Side-chain replacements in a minibinder against a bacterial Fis family regulator

The surface that this binder covered ran along a helix of the target, through a loop bearing aromatic side chains, and onto the helix at the target's C-terminal end. It mixed leucines and phenylalanines with charged and polar groups. The target was a bacterial Fis family transcriptional regulator, possibly just one domain of it, and the binder was a helical protein of 92 residues.

Target sequence: MEQNISVNYPESLASSLKMNSSEFSNEMKNISLVKLYEIGRISSTLASKVLKITRLDFLDLLQKYKVSYFANGLESELENDFANA

Starting binder: SDSETEEERFERLLREAEKAMEKFADAYKKAKKDPKKNIEELDDAAHGLIRVLLKLFPEDEDIYAYVREHLSKINPKAAKLFLKILEKFFRN

Predicted complex (target, then binder):
């Protein structure tokens, strides 16, 4: 049986962002899993499973949070491809 | 409502994929000429192409096969880059 982890934030933080508790919790899950994907710690498949969304929805989250395909480890390959053109 | 058949949906998505591949290949050519100004457009075009391919094909292997066959006919170097992008998106 899988166990869950809780992370606590002050309610005043959510209020200052004009979010209720559910909105704040969902936003923190989205941001954290998108960031873990961005830095290479998890796959898009695992992130989608944890968030209970499709890979298509996860792709939309990446776009929402401005995650680029060229930022981490692909930029040198892009420069090589352009140089060989 | 517009009752689109499964076949009509598939054909529509194929047309969308063709447009998305052309947009990606065009963005690739622009980024090659002026990378600092066109990387965001190339990134956006990659998002759009991945989006339509995910709608078309449930299996990742079919996505790779489609790109190898069709995008390479438009621009083989753009196809090479896009396959690297797919590897990054799908890897565990």
């Amino acid at each position: 049986m899988e166990q869950n982890i809780s992370v606590n934030y002050p309610e005043s933080l959510a209020s200052s962002l004009k979010m209720n508790s559910s909105e704040f919790s969902n936003e923190m899950k989205n941001i954290s899993l998108v960031k873990l994907y961005e830095i290479g710690r998890i796959s898009s498949t695992l992130a989608s499973k944890v968030l209970k969304i499709t890979r298509l929805d996860f792709l939309d989250l990446l776009q929402k949070y401005k995650v680029s395909y060229f930022a981490n480890g692909l930029e040198s390959e892009l420069e090589n491809d352009f140089a060989n053109a | 409502s517009d009752s689109e058949t499964e076949e009509e949906r598939f054909e529509r998505l194929l047309r969308e994929a063709e447009k998305a591949m052309e947009k990606f290949a065009d963005a690739y050519k622009k980024a090659k000429k002026d990378p600092k100004k066109n990387i965001e457009e190339l990134d956006d075009a990659a998002h759009g192409l991945i989006r339509v391919l995910l709608k078309l094909f449930p299996e990742d292997e079919d996505i790779y096969a489609y790109v190898r066959e069709h995008l390479s006919k438009i621009n083989p170097k753009a196809a090479k880059l896009f396959l690297k992008i797919l590897e990054k998106f799908f890897r565990n």

Every structure and every effect on binding described here came from computational prediction, and none was measured. Each mutant carried a single replacement in the binder and was compared with the running best, initially the starting design.

We began with Asp43→Gln, in the binder's second helix. The aspartate lay against the target's Ser68 and Phe70 and hydrogen-bonded to the backbone of its Tyr69. The predicted effect of the replacement was stronger binding, and this mutant became the running best. Glutamine stayed against the same residues but now hydrogen-bonded to Ser68, while the binder's His47 gained a hydrogen bond to the target's Gln63 and its Asn92 gained one to the backbone of the target's Tyr37. A neutral amide may suit this spot because it can form hydrogen bonds without holding a charge beside an aromatic ring.

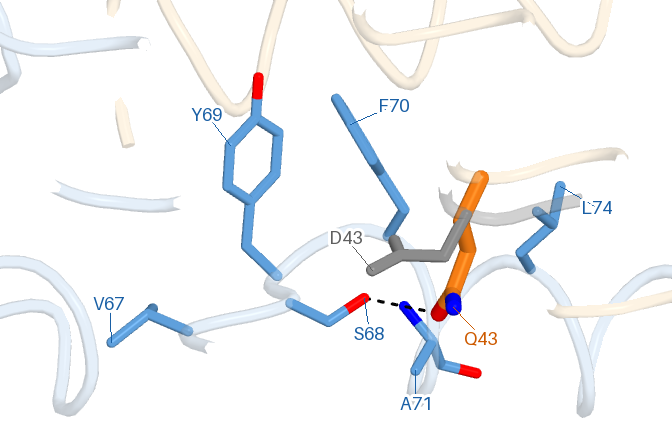
Asp43→Gln beside the target's Ser68, Tyr69 and Phe70, with the old side chain in gray, the new one in orange and target residues in blue. Only one of the repeated predictions is pictured each time, with dashes for its possible hydrogen bonds; only those that persist from model to model count as bonds in the text.

Gln43→Arg then put a long, positive side chain in place of that glutamine and its contacts with the target's Ser68 and Phe70. Put simply, the binder was predicted to stick less tightly. Arginine only grazed the surrounding target residues, and the hydrogen bond to Ser68 was gone. The site seemed to prefer a neutral, moderately sized group to either charge, and glutamine stayed.

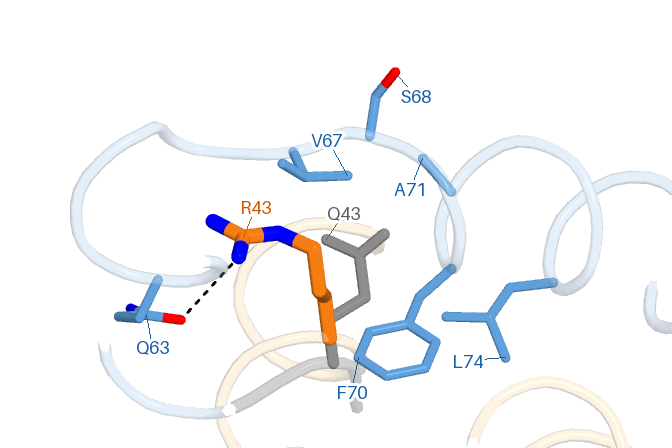
Gln43→Arg among the target's Gln63, Ser68, Phe70 and Leu74.

A turn earlier in the helix came Ile39→Lys, where isoleucine rested against the target's Leu74 and Glu75. What this did, basically, was leave predicted binding as it was. Lysine kept the contact with Leu74, presumably through its hydrocarbon stem, but formed no salt bridge with Glu75.

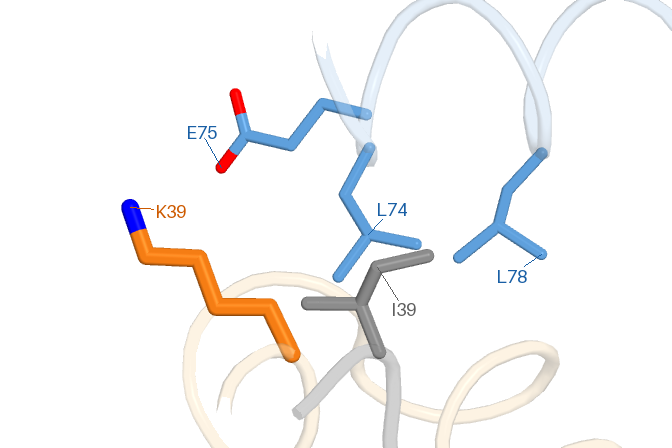
Ile39→Lys near the target's Leu74, Glu75 and Leu78.

Lys55→Ile made the reverse exchange at a binder residue that touched the target's Leu56. Introduced into this binder, it was a neutral change for modelled binding. Isoleucine touched the same leucine, suggesting that either side chain supplied enough nonpolar surface and that the charge mattered little.

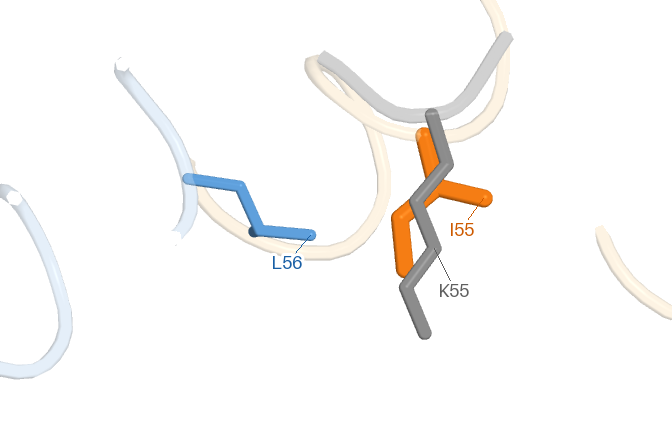
Lys55→Ile next to the target's Leu56.

His47→Ser shortened a residue in the middle of the second helix, whose ring lay on the target's Leu59 and Gln63 and hydrogen-bonded to the latter. The expected effect was weaker binding. Serine still touched Gln63 but lost both the hydrogen bond and Leu59, although the binder's Arg51 picked up a hydrogen bond to Gln63. Histidine probably served here by offering a flat packing surface and polar atoms together.

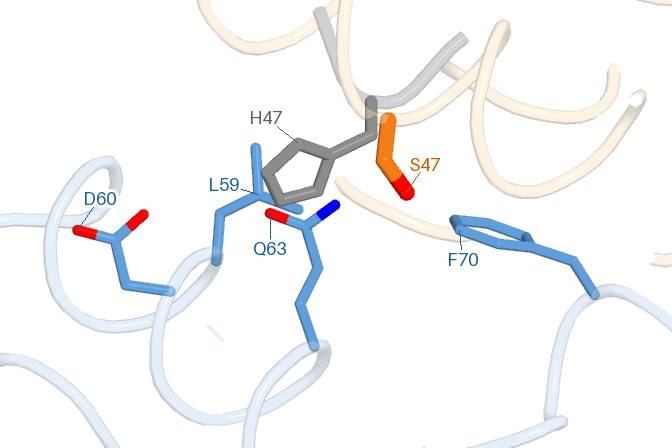
His47→Ser facing the target's Leu59, Asp60 and Gln63.

In the first helix, Lys32→Gly removed a side chain that leaned on the target's Phe82. The mutant was expected to stick just about as before. Glycine hardly reached Phe82, while the backbones of the binder's Phe89 and Phe90 gained hydrogen bonds to the target's Ser44 and Thr45. Either the lysine contact was worth little or those distant gains made up for it.

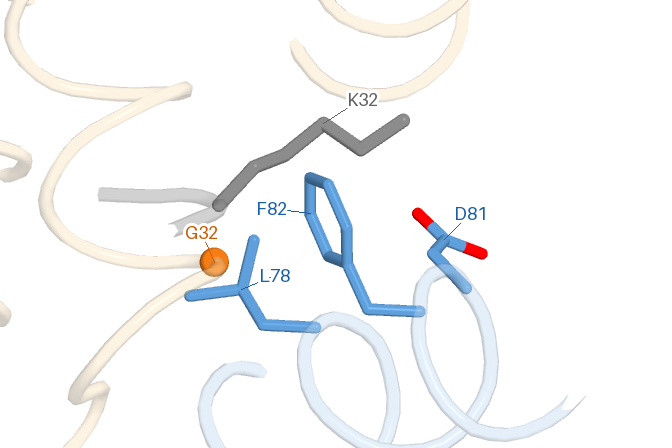
Lys32→Gly near the target's Leu78, Asp81 and Phe82.

Pro35→Asn changed another binder residue resting on the target's Phe82, this one at the start of the second helix. Basically, it left computed binding where it had been. Asparagine made no lasting contact with the target, though the neighboring Lys36 of the binder formed a salt bridge with the target's Glu79. The proline's contact appeared to be dispensable.

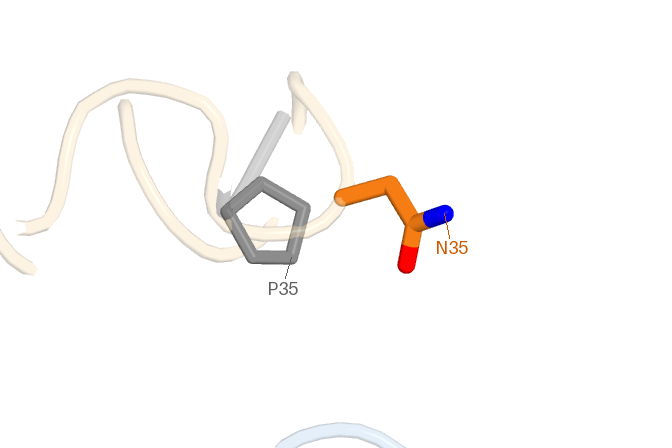
Pro35→Asn, with the old binder laid onto the new pose and no target residue close enough to be drawn.

Ile85→Met took us to the fourth helix, where isoleucine sat against the target's Phe70. In the model, this replacement was a setback for binding. Methionine kept Phe70 and reached the target's Leu74 as well, but the binder's Asn92 lost its links to the target's Tyr37 and Ile42. The longer side chain may have disturbed the seating of this helix. That remained uncertain, because the same links had also vanished in the neutral Lys55→Ile mutant.

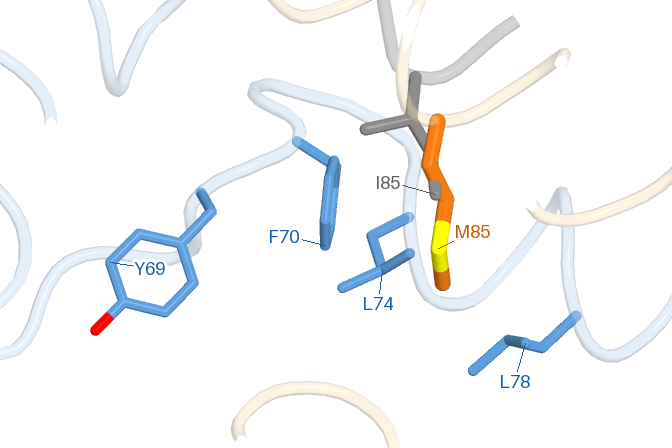
Ile85→Met beside the target's Tyr69, Phe70 and Leu74.

Lys32→Ala returned to the lysine that leaned on the target's Phe82. The predicted result was binding neither stronger nor weaker. Alanine's methyl group was enough to keep that contact. Taken with the glycine mutant, this suggested that the position needed neither length nor charge.

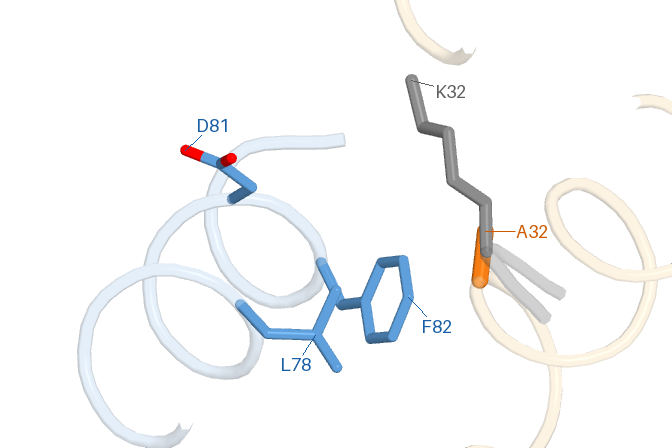
Lys32→Ala near the target's Leu78, Asp81 and Phe82.

Leu54→Arg altered a residue toward the end of the second helix that nestled against the target's Arg55 and Leu56. Put simply, the binder was predicted to stick far less tightly. The complex could not be modelled with confidence, so there were no new contacts to interpret. A plausible reason was that a long, positive side chain had entered a snug nonpolar site right beside a positive charge on the target.

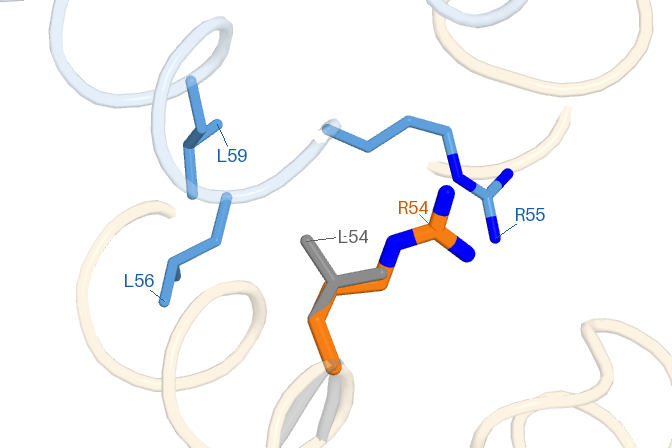
Leu54→Arg, with the mutant laid onto the earlier design's pose beside the target's Arg55, Leu56 and Leu59.

Phe90→Trp enlarged a ring near the binder's C-terminus that lay against the target's Arg55. What this did was reduce predicted binding. Tryptophan met the same arginine and found no new partner, and the binder's Asn92 lost its hydrogen bond to the backbone of the target's Ile42. The larger ring may have fitted less easily, but the contacts offered no firm explanation.

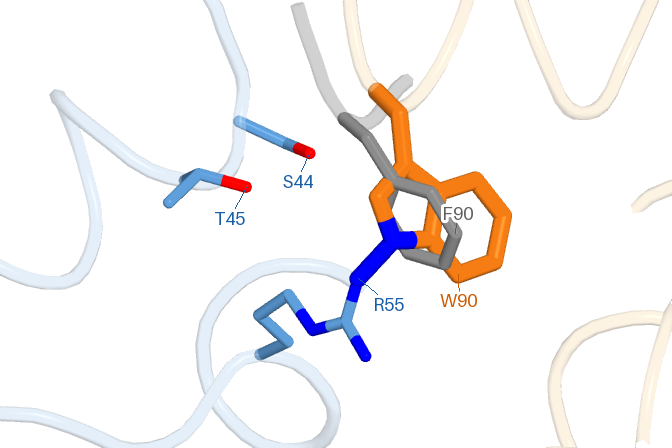
Phe90→Trp near the target's Ser44, Thr45 and Arg55.

With Ile39→Met, the isoleucine against the target's Leu74 and Glu75 gave way to an unbranched nonpolar residue. This was computed to be a neutral change for binding. Methionine turned to the target's Phe70 and Leu78 instead, while the binder's Gln43 lost its packing on Phe70. As with lysine, the position seemed able to rearrange its contacts with little net effect.

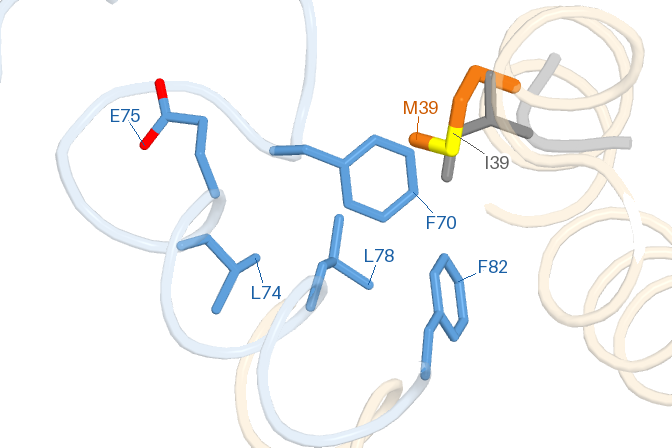
Ile39→Met among the target's Phe70, Leu74, Glu75 and Leu78.

Leu54→Phe put an aromatic ring where leucine met the target's Arg55 and Leu56. The modelled effect was that binding got weaker. Phenylalanine kept both contacts and added the target's Leu59, but the binder's Asn92 lost its hydrogen bonds to the target's backbone. With both arginine and phenylalanine faring worse, the site appeared to be sized for leucine, and touching more residues did not mean fitting better.

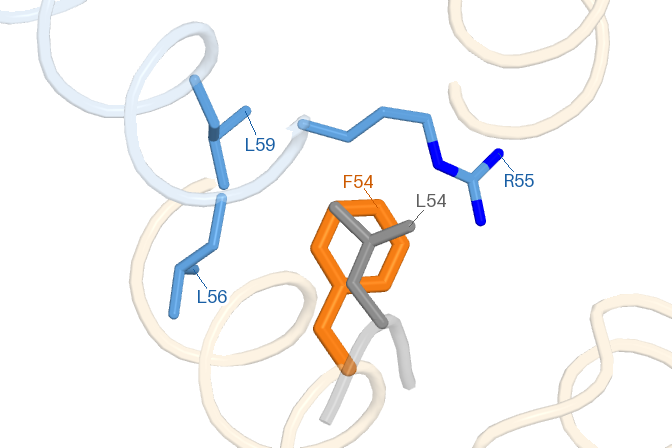
Leu54→Phe against the target's Arg55, Leu56 and Leu59.

Pro35→Met placed a long, flexible side chain where proline touched the target's Phe82. This mutant was predicted to stick about as tightly as the running best. Methionine spread over the target's Glu75, Leu78, Glu79 and Phe82. Meanwhile the binder's Gln43 lost its packing on the target's Phe70, and its Asn92 lost hold of the target's Tyr37, which may have offset the gain.

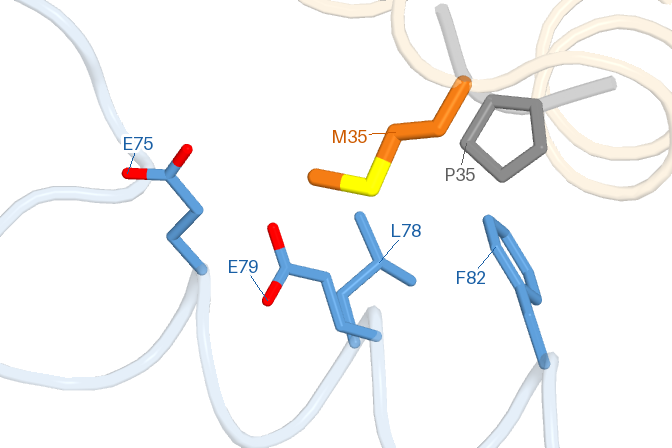
Pro35→Met beside the target's Glu75, Leu78, Glu79 and Phe82.

Pro35→Phe exchanged that same proline, still on the target's Phe82, for an aromatic residue. What it did, basically, was boost predicted binding, and the mutant became the running best, now carrying Phe35 and Gln43. The ring covered the same target residues as methionine had, and the binder's Leu81 again reached the target's Phe70, but this time nothing was lost elsewhere. Since asparagine and methionine had both been neutral, a broad, rigid ring probably suited this face of the target's helix better than a polar or flexible side chain.

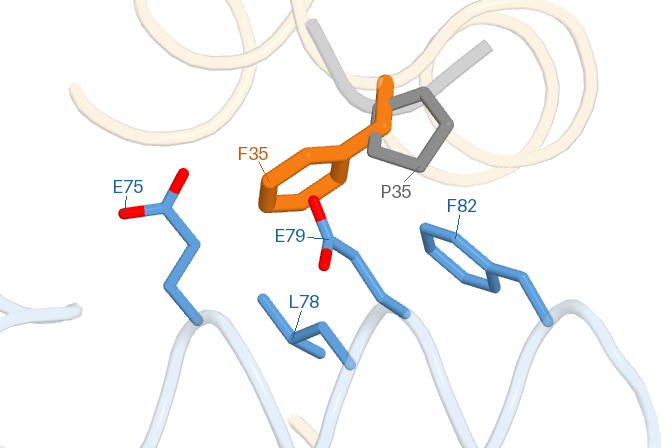
Pro35→Phe beside the target's Glu75, Leu78, Glu79 and Phe82.

Leu81→Phe introduced a ring in the fourth helix, where leucine contacted the target's Phe70 and Leu78. For modelled binding, the change was neutral. Phenylalanine added the target's Leu74, but the binder's Ile50 lost the target's Tyr69 and its Lys88 lost Leu74. The extra bulk seemed to redistribute the packing without improving it, and leucine was kept.

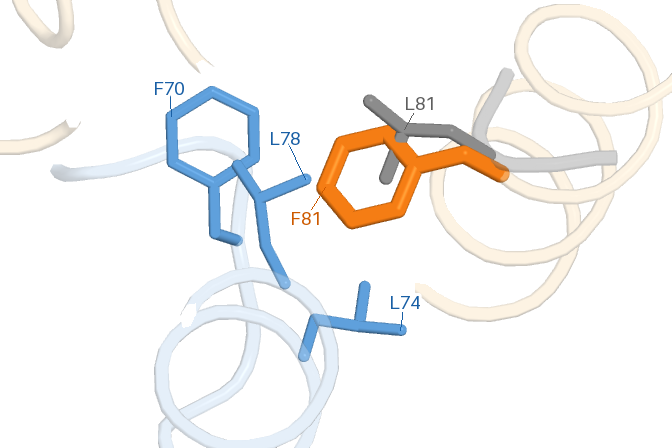
Leu81→Phe among the target's Phe70, Leu74 and Leu78.

Ala31→Trp put the largest side chain into a first-helix position where a methyl group touched the target's Phe82. The predicted effect was much weaker binding. Tryptophan contacted the target's Leu78 and Phe82, while the binder's Tyr28 lost its contact with Phe82. There was probably too little room for an indole ring, although the contact changes alone hardly accounted for so large a drop.

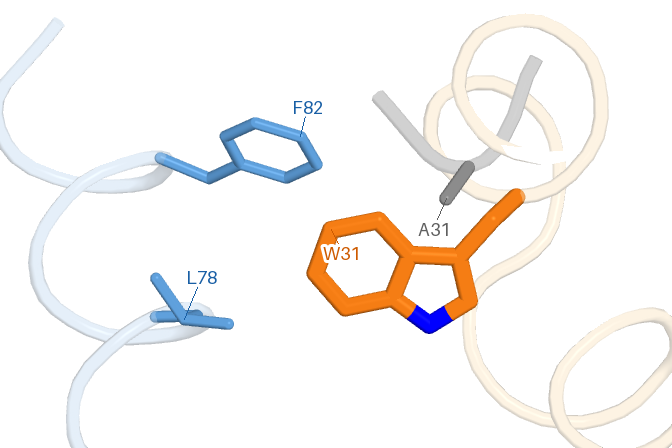
Ala31→Trp next to the target's Leu78 and Phe82.

Ile85→Ser made the residue against the target's Phe70 small and polar. Put simply, the binder was predicted to stick more tightly, and this mutant became the running best, keeping Phe35 and Gln43. Serine still touched Phe70, and the binder's Phe24 now reached that ring too. The binder's Tyr28 moved from the target's Phe82 to its Leu78, Lys32 also left Phe82, and Phe35 traded the target's Glu79 for Leu74. A smaller side chain may have let Phe70 settle deeper between the binder's helices, which would also fit the poorer result with methionine.

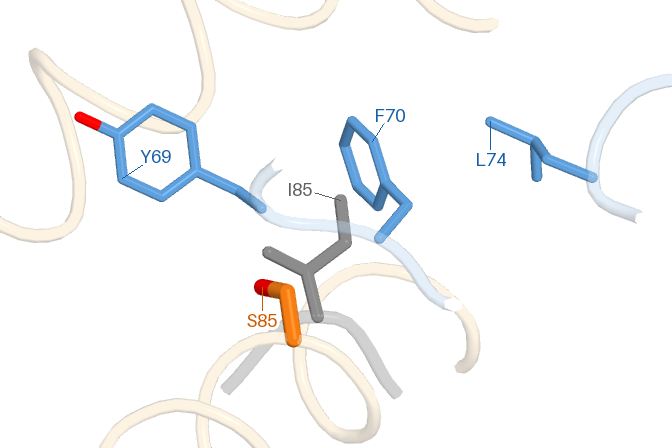
Ile85→Ser beside the target's Tyr69, Phe70 and Leu74.

Ala46→Thr added a branched, polar side chain in the second helix, where alanine lay against the target's Tyr69 and Phe70. It was predicted to be a severe setback for binding, and alanine stayed. No reliable arrangement of the complex emerged. Presumably the target's rings came too close to leave room for another methyl and a hydroxyl, and threonine's lower preference for helices may have added to the cost.

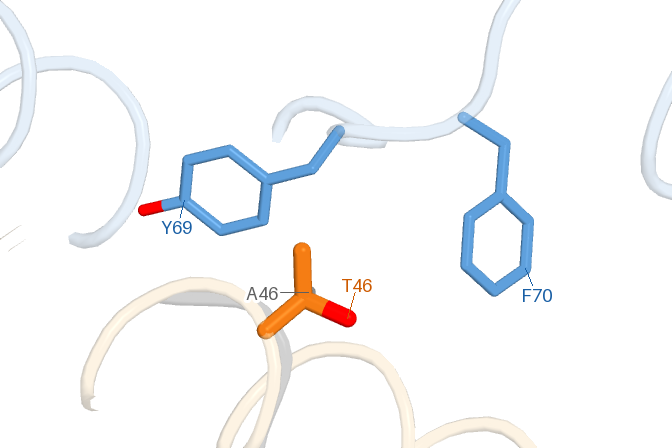
Ala46→Thr against the target's Tyr69 and Phe70.

The best design overall combined Asp43→Gln, Pro35→Phe and Ile85→Ser. It was predicted to bind far better than the starting design, and its interface was modelled with confidence.

Final binder: SDSETEEERFERLLREAEKAMEKFADAYKKAKKDFKKNIEELQDAAHGLIRVLLKLFPEDEDIYAYVREHLSKINPKAAKLFLKSLEKFFRN

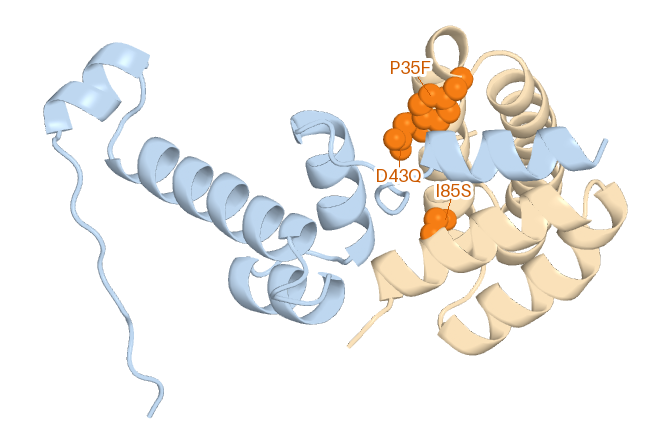
The whole final complex, with the target in pale blue, the binder in pale orange and the side chains that differ from the start as orange spheres.

So what did this target want from a binder? Above all, the predictions favored a close fit around its Tyr69 and Phe70. The binder's Phe24, Leu42, Ile50 and Leu81 supplied nonpolar surface there, with small residues, Ala46 and Ser85, apparently leaving room for the rings. The predictions also favored a neutral amide at binder position 43 to hydrogen-bond with the target's Ser68, a histidine at 47 facing its Leu59 and Gln63, and an aromatic ring at 35 against its Leu74, Glu75 and Leu78.

Around the target's Arg55 and Leu56, the predictions favored keeping leucine at binder position 54 and phenylalanine at 90. The binder's Phe89 and the salt bridges from its Arg51 to the target's Asp60 and from its own Asp60 to the target's Arg55 belonged to the final interface too, but were never varied. Binder positions 32, 39, 55 and 81 tolerated the replacements tried. The changes to avoid, by these predictions, were added bulk at 31, 46, 54, 85 or 90, arginine at 43 or 54, and trimming the histidine at 47.